Minibinder design against a Xanthomonadales cyclic nucleotide-binding domain-containing protein

The target was a cyclic nucleotide-binding domain-containing protein from a Xanthomonadales bacterium.

Target sequence: MPYAPIDILKFLDGSHGFVRYSKGKEIFREGEPGDRMFVIVEGEVRLSINGQQLAVEYPGGIVGEMSLIEQADRSATASALTNCVLAPLDLAGFKNLVAREPQFAIQVMQVLSRRLRMANEVLNLY

Starting binder sequence: GKFTKEEIIEIFGDEDKLEELISRVQSLSEEERERIVEEAKEAVRSGDIDGAAEILEEIESQPEGGPPSPEVLVEVFILVLALIILLL

Computed backbone of the complex, before any changes:
Amino acid sequence: MPYAPIDILKFLDGSHGFVRYSKGKEIFREGEPGDRMFVIVEGEVRLSINGQQLAVEYPGGIVGEMSLIEQADRSATASALTNCVLAPLDLAGFKNLVAREPQFAIQVMQVLSRRLRMANEVLNLY
Amino acid sequence: GKFTKEEIIEIFGDEDKLEELISRVQSLSEEERERIVEEAKEAVRSGDIDGAAEILEEIESQPEGGPPSPEVLVEVFILVLALIILLL
Repeated sequence: MPYAPIDILKFLDGSHGFVRYSKGKEIFREGEPGDRMFVIVEGEVRLSINGQQLAVEYPGGIVGEMSLIEQADRSATASALTNCVLAPLDLAGFKNLVAREPQFAIQVMQVLSRRLRMANEVLNLY
Repeated sequence: GKFTKEEIIEIFGDEDKLEELISRVQSLSEEERERIVEEAKEAVRSGDIDGAAEILEEIESQPEGGPPSPEVLVEVFILVLALIILLL
């Protein structure tokens, strides 16, 4: 781990209705309508396009966040690599959580930036 | 000047720099923030990376505005998502 874990999980409670996926189940599919992101509480989630793995996300990670901007179709397929527990969060839920816990927004932005940095380091080795 | 990909990544991953960005967005009027958010969404829809970089330059020219409101945090989150989409 190149830096300390970001702990956005501390801001989640059960009011959003945690969802479980068995190993191998599809969480959402490329091209589907989407209106929410998911925070990974337990397990590992594989992201893929046309069956090609792009990334694996871990607890504290996020998938499906791009649908929050425009409620656009899913840009990738997310599937459970292990048994998973996810916390769904639509835009209204995100806004409500930020109103109560402003640091959640900062933590989410840092999680997204860490993913971009890691992808960039793999492609752009210096 | 335009922000490089590395500069944008560094801003979001450095808590102090991210807070400075948020504080500068806080100094803008509600009307200006609404405009910037809509411009960021349009940049994503059209694939306009230069437009997104111009938005960041505008924000960086602003004075710091103090502690962030929840509304500003949501607006900055939308800006961050738009930039990540354009850079991927």

Structures and binding changes alike were computed rather than measured, and reflect how a prediction model judged each variant's interface.

Step 1, V76L in helix 5 of the binder, was predicted to be neutral. Valine and leucine both rested against target M109, so the extra carbon found no new partner, while binder F12 lost its contact with target S113. The starting design remained the running best.

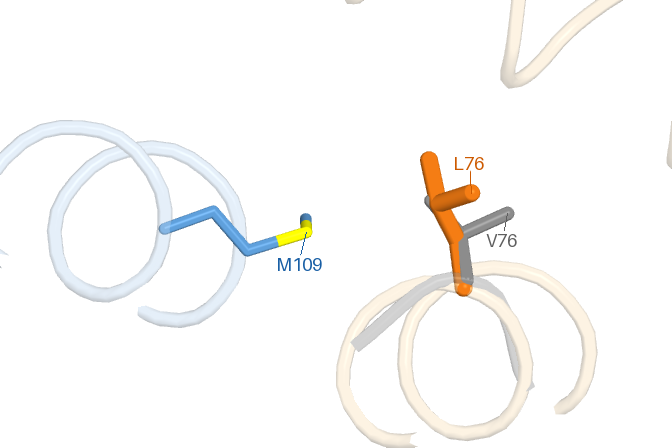
V76L beside target M109, with the old side chain in gray, the new one in orange and the target in blue. Here and below, any dashes link polar atoms that lie close in one sampled model; a bond that most other predictions lack is treated as absent in the text.

Step 2, L73F, was predicted to destabilize the complex strongly and was dropped. The helix 5 leucine had lain against target V98 and P102, but the variant could not be placed reliably on the target. The site may fit leucine too closely to accept a rigid ring.

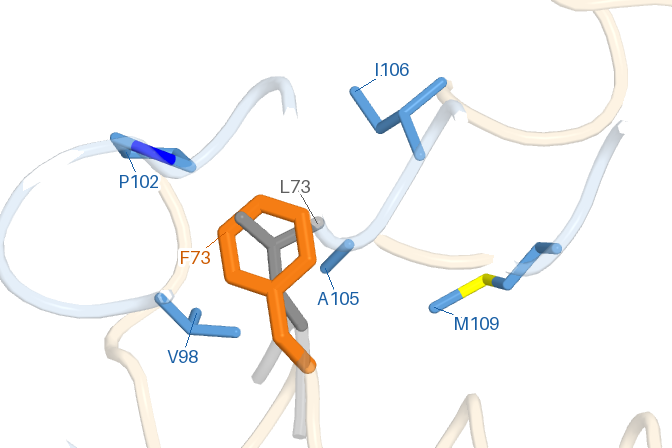
L73F with target V98, P102, A105, I106 and M109.

In step 3, L18V/V76I was predicted to be highly deleterious. Binder L18 in helix 2 and V76 had both met target M109, and the variant gave no trustworthy binding geometry. Reshaping two side chains around one methionine may have spoiled the fit, although neither replacement was tested alone.

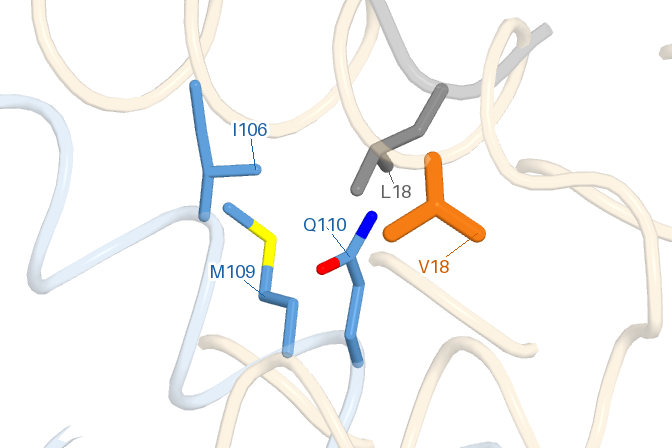
L18V, overlaid on the earlier design's pose, with target I106, M109 and Q110.

Step 4, G13A in helix 1, was predicted to stabilize the complex. Glycine had only grazed target S113 and R117, whereas the alanine methyl group settled against R117. Binder E10 gained a salt bridge to that arginine and binder E15 reached target Q110, though binder F12 left target S113. Alanine probably helped by filling a small gap and by favoring a helix more than glycine does. G13A was carried forward in the new running best.

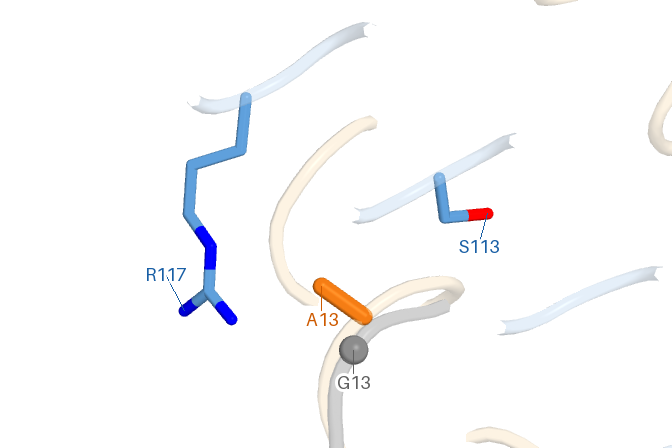
G13A with target S113 and R117.

For step 5, E15D/F77W, the prediction was a large destabilization. In helix 2, the aspartate hydrogen-bonded to target Q110, which the glutamate had leaned against. In helix 5, tryptophan kept the phenylalanine's contacts with target L68, F94 and M109 but exchanged V108 for L91. The larger ring may have sat poorly in this hydrophobic pocket, but its effect was not isolated.

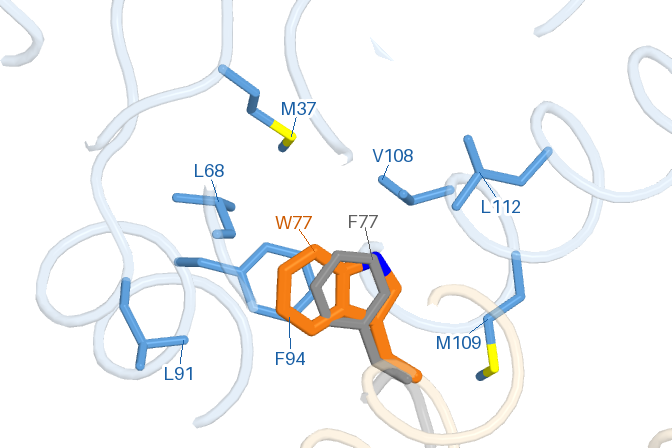
F77W among target L68, L91, F94, V108 and M109.

L81F, in step 6, was predicted to be strongly deleterious. This helix 5 leucine had touched target E65, and phenylalanine added M66, I69 and L112, while binder F77 also reached target L112. The added contacts did not explain the result; possibly the ring crowded the surface on which the helix lay.

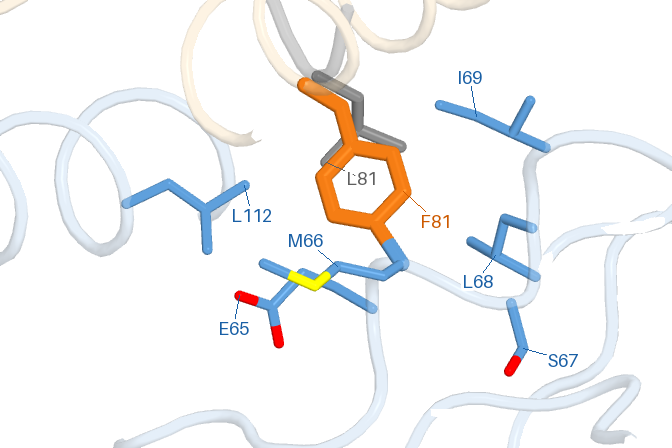
L81F with target E65, M66, I69 and L112.

Step 7 introduced Q26M/L83I, which was predicted to be beneficial. Neither position 26 in helix 2 nor position 83 in helix 5 made a lasting target contact before or after, yet binder A13 gained contacts with target S113 and R114. The benefit was presumably indirect, perhaps through the way the binder's helices fitted together, and could not be assigned to either replacement. Both joined G13A in the running best.

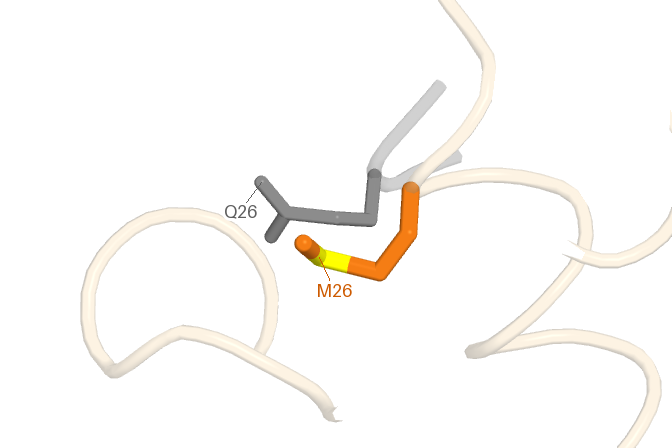
Q26M, with no target residue near enough to be drawn.

Step 8, F77V/L81Y, was predicted to destabilize the complex greatly. Valine at 77 kept target F94 and M109 and gained A105, but lost L68 and V108. Tyrosine at 81 added target M66 and L112 to the leucine's E65 and I69, and binder A13 parted from target S113 and R114. The pair may have underfilled one pocket while overfilling its neighbor.

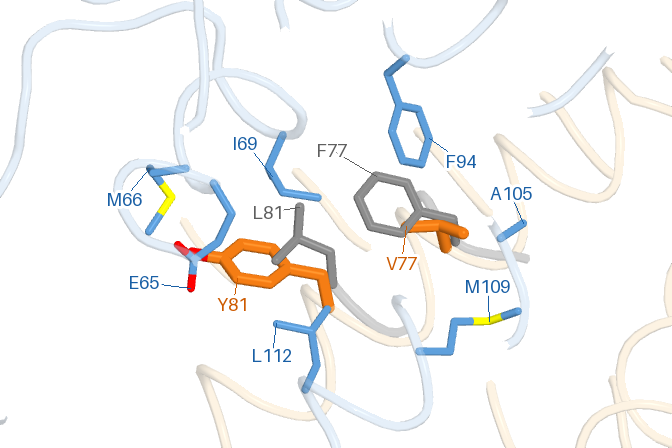
F77V/L81Y with target E65, M66, I69, F94, A105, M109 and L112.

In step 9, E6I/I78F was predicted to make little difference. Isoleucine at 6 in helix 1 gave up the glutamate's hydrogen bond to target N124 and only brushed N120. At 78 in helix 5, phenylalanine made firm contact with target L91, which isoleucine had scarcely reached, while binder V74 lost target F94. Gains and losses may have cancelled, and the running best was unchanged.

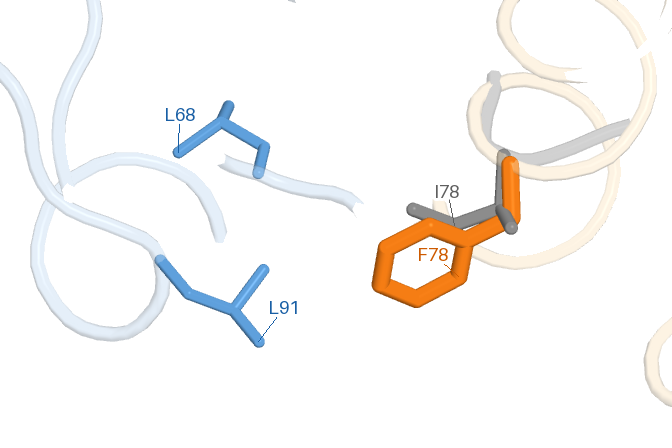
I78F with target L68 and L91.

Step 10, E15N/I84L, was predicted to be highly deleterious. Asparagine at 15 kept only a faint contact with target Q110, while leucine at 84 in helix 5 met target L112 and L116 as isoleucine had. Binder I9 and E10 both lost target R117, and binder A13 lost target S113. This suggested a loosening of helix 1, which either replacement could have caused.

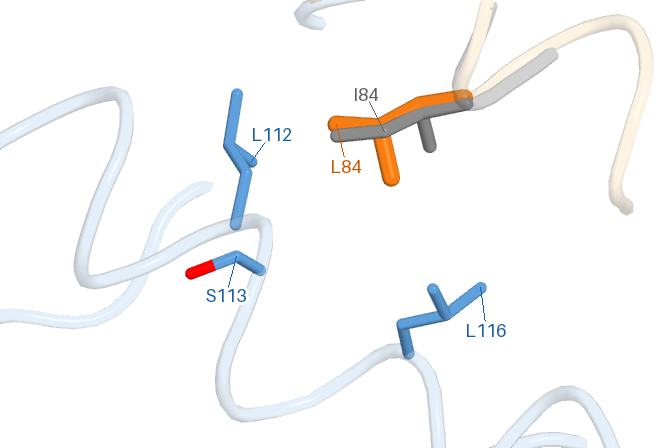
I84L with target L112, S113 and L116.

With L18Q/L73E in step 11, the complex was predicted to be far less stable. Binder L18 had contacted target M109 and Q110, and binder L73 had covered target V98, P102, A105 and I106. No dependable model of the bound variant emerged. Polar and charged groups would be expected to suit this largely nonpolar surface badly, since burying them strips away their water.

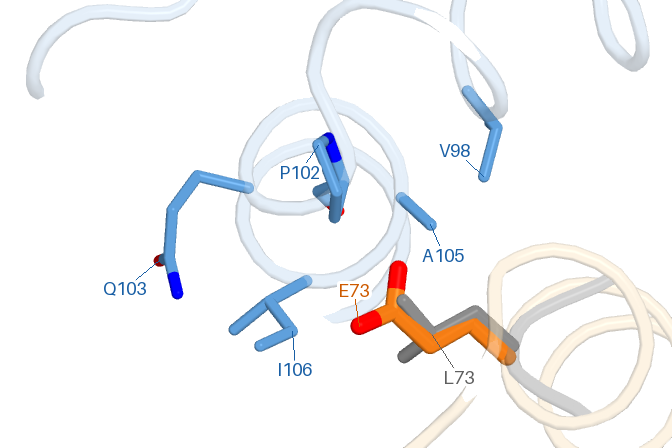
L73E, overlaid on the earlier design's pose, with target V98, P102, A105 and I106.

Step 12, L28M/I84M, was predicted to be deleterious. Position 28, in a binder loop, had no persistent target contact with either side chain. Methionine at 84 kept target L112 but traded L116 for M66, and the contacts of helix 1 rearranged. A flexible chain may have held the two target leucines less well than isoleucine did, though the loop replacement could also have mattered.

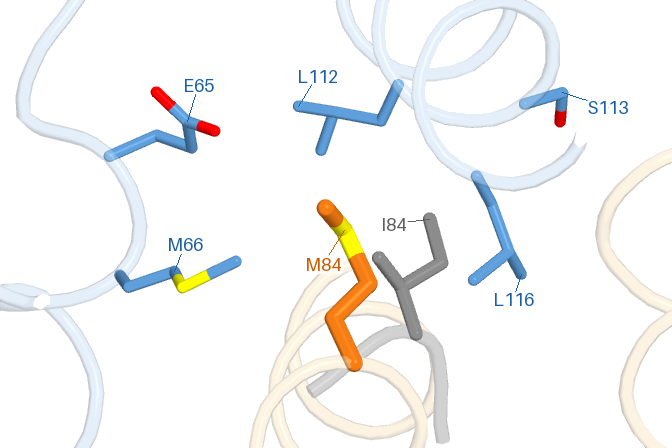
I84M with target M66, L112 and L116.

E15D/L18I, tried in step 13, was predicted to destabilize the complex. The aspartate stayed against target Q110 and added a salt bridge to R114, while isoleucine at 18 kept target M109 but lost Q110. Binder F12 gained contacts, but binder I9 left target L116 and R117, and the bridge from binder E10 to target R117 broke. The new charge pair apparently did not repay these losses.

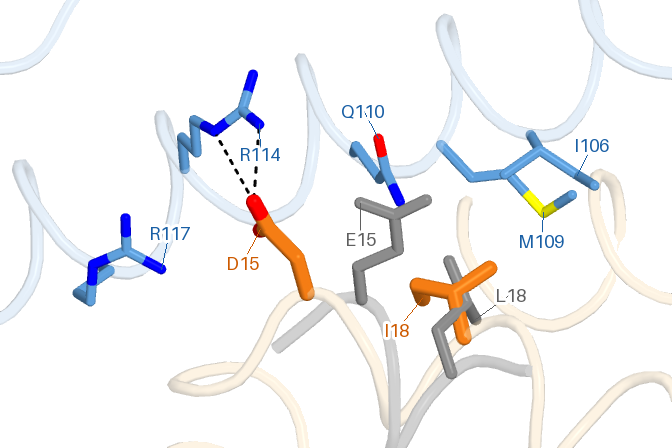
E15D/L18I with target M109, Q110, R114 and R117.

Step 14, I22E in helix 2, was predicted to be strongly deleterious. Isoleucine had only skimmed target I106 and M109, whereas glutamate lay directly against M109, and binder I9 and E10 again lost target R117. The likely cost was an unpaired charge in hydrophobic surroundings, which may also have disturbed the binder's own core.

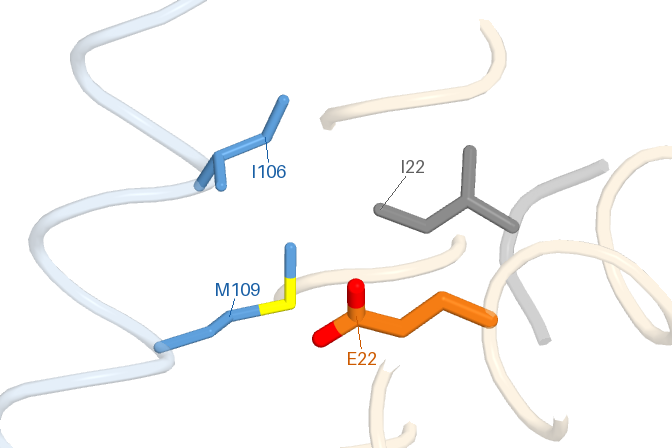
I22E with target I106 and M109.

In step 15, A13F was predicted to destabilize the complex. The ring kept the alanine's contacts with target R114 and R117 but lost S113. Elsewhere, binder L73 lost target I106 and binder L88 gained target R115. Together with step 4, this suggested a space that a methyl group filled better than either glycine or a bulky aromatic.

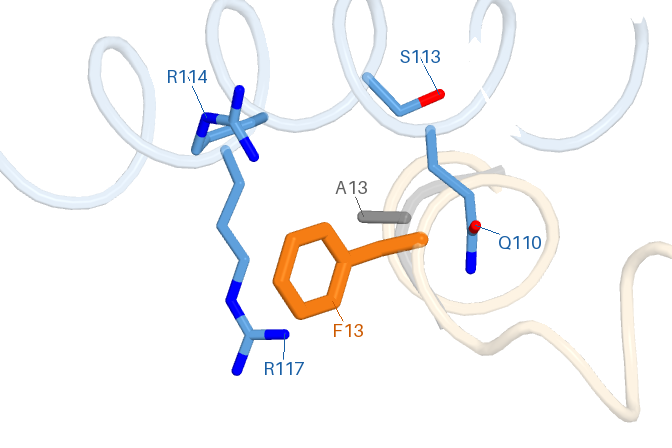
A13F with target Q110, S113, R114 and R117.

Step 16, E10P/P70Y, had a large deleterious effect in the prediction. Proline at 10 removed the salt bridge to target R117 and, lacking a backbone amide hydrogen, may have distorted helix 1. Tyrosine at 70 in helix 5 added target V98 to the proline's A99 contact, but binder L73 lost target A105 and I106. Either replacement could have been responsible.

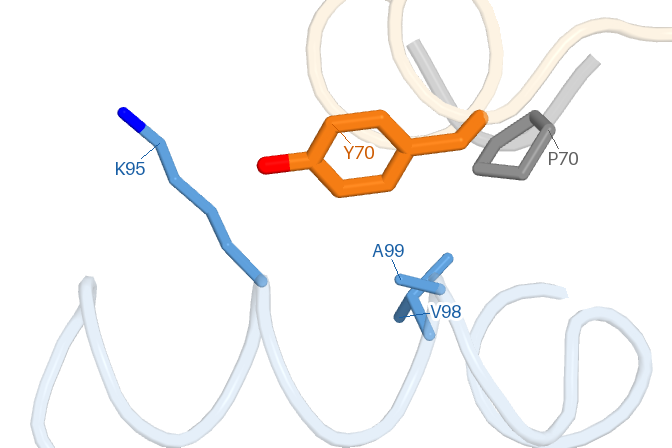
P70Y with target K95, V98 and A99.

I78W/L81A, in step 17, was predicted to be deleterious. Where isoleucine had made only glancing contacts, tryptophan hydrogen-bonded to the backbone of target L68 and lay against I69, L91 and K95. Alanine at 81 kept target I69 but lost E65. Binder E15 gained a salt bridge to target R114 as binder E10 lost its own to target R117. Any benefit from the tryptophan may have been outweighed by shortening the leucine, but the two were not separated.

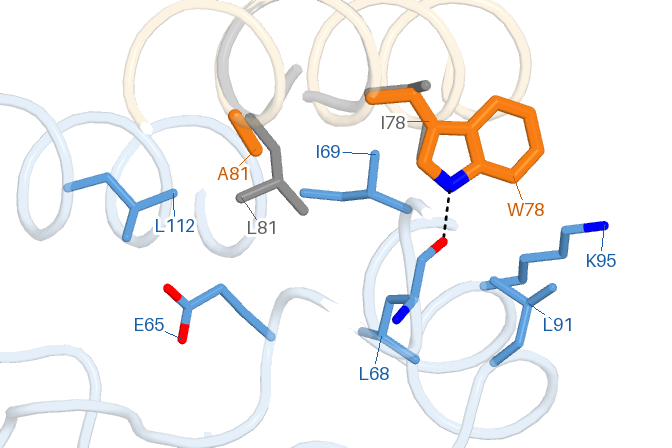
I78W/L81A with target E65, L68, I69, L91 and K95.

Step 18, F12Y/A13G, was predicted to destabilize the complex severely. Binder F12 had made a backbone hydrogen bond with target Q110, and binder A13 had nestled against target S113, R114 and R117. The variant's placement was too uncertain to interpret. Losing the methyl group probably contributed, but the starting design had docked with glycine here, so the tyrosine may have mattered too.

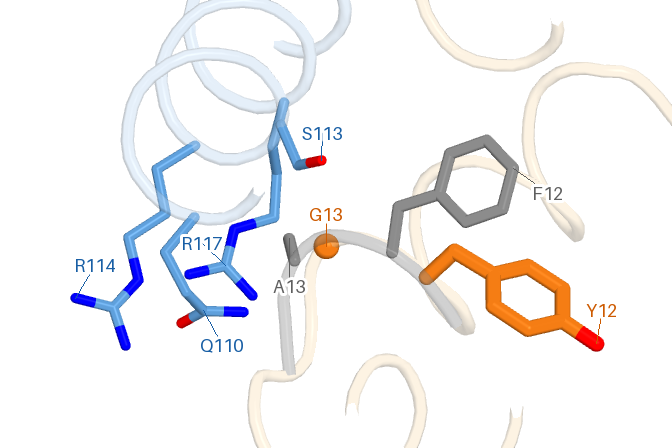
F12Y/A13G, overlaid on the earlier design's pose, with target Q110, S113, R114 and R117.

In step 19, L81Y alone was predicted to be highly deleterious. Tyrosine kept target E65 and I69, hydrogen-bonded to E65 and added M66 and L112. As in step 8, however, binder A13 lost target S113 and R114 and binder L73 lost target I106, so these losses did not require F77V. Like phenylalanine, tyrosine may have been too bulky here to let the binder seat well.

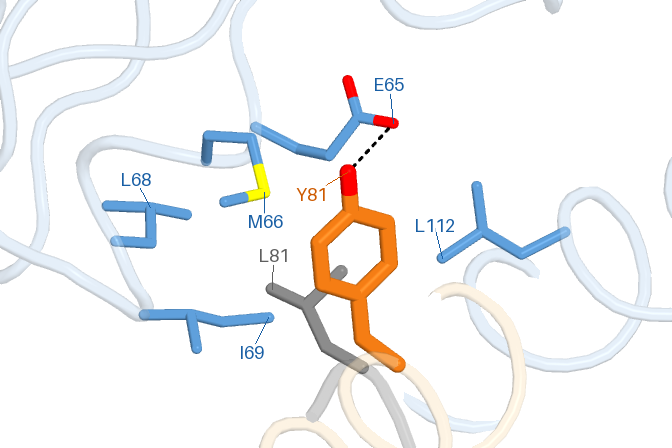
L81Y with target E65, M66, L68, I69 and L112.

The best design overall was that of step 7, carrying G13A/Q26M/L83I. It was predicted to form a much more stable complex than the starting design, with a confidently modelled interface.

Final binder sequence: GKFTKEEIIEIFADEDKLEELISRVMSLSEEERERIVEEAKEAVRSGDIDGAAEILEEIESQPEGGPPSPEVLVEVFILVLAIIILLL

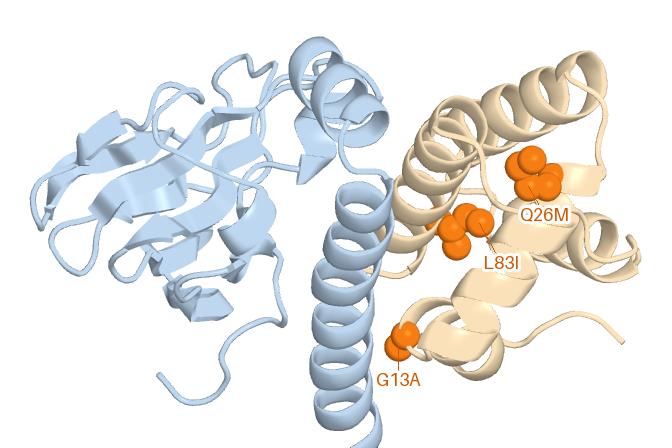
The whole final complex, with the target in pale blue, the binder in pale orange and the G13A/Q26M/L83I side chains as orange spheres.

The predictions favored a closely fitted hydrophobic face on binder helix 5. L73 and V74 lay around target V98, and the phenyl ring of F77 sat among target L68, F94, V108 and M109. Binder V76 and V80, with L18 from helix 2, surrounded target M109. Aliphatic side chains at binder 81 and 85 covered target I69, and those at 84, 87 and 88 covered target L116. In helix 1, the favored arrangement had I9 against target L116, R117 and N120, an acidic residue at 10 paired with target R117, and a small alanine at 13. Binder E15 met target Q110, and the binder pair M26 and I83 was favored despite making no steady target contact.

The predictions disfavored aromatic rings at binder 13, 73 and 81 and a negative charge at 22. Less certainly, since they came in paired replacements, they also argued against polar residues at 18 and 73, resizing F77, replacing I84 and putting proline at 10. Leucine at 76 and E6I/I78F were tolerated without gain. Extra contacts at one position often came with a poorer prediction, and side chains that kept helices 1 and 5 seated together appeared to matter more.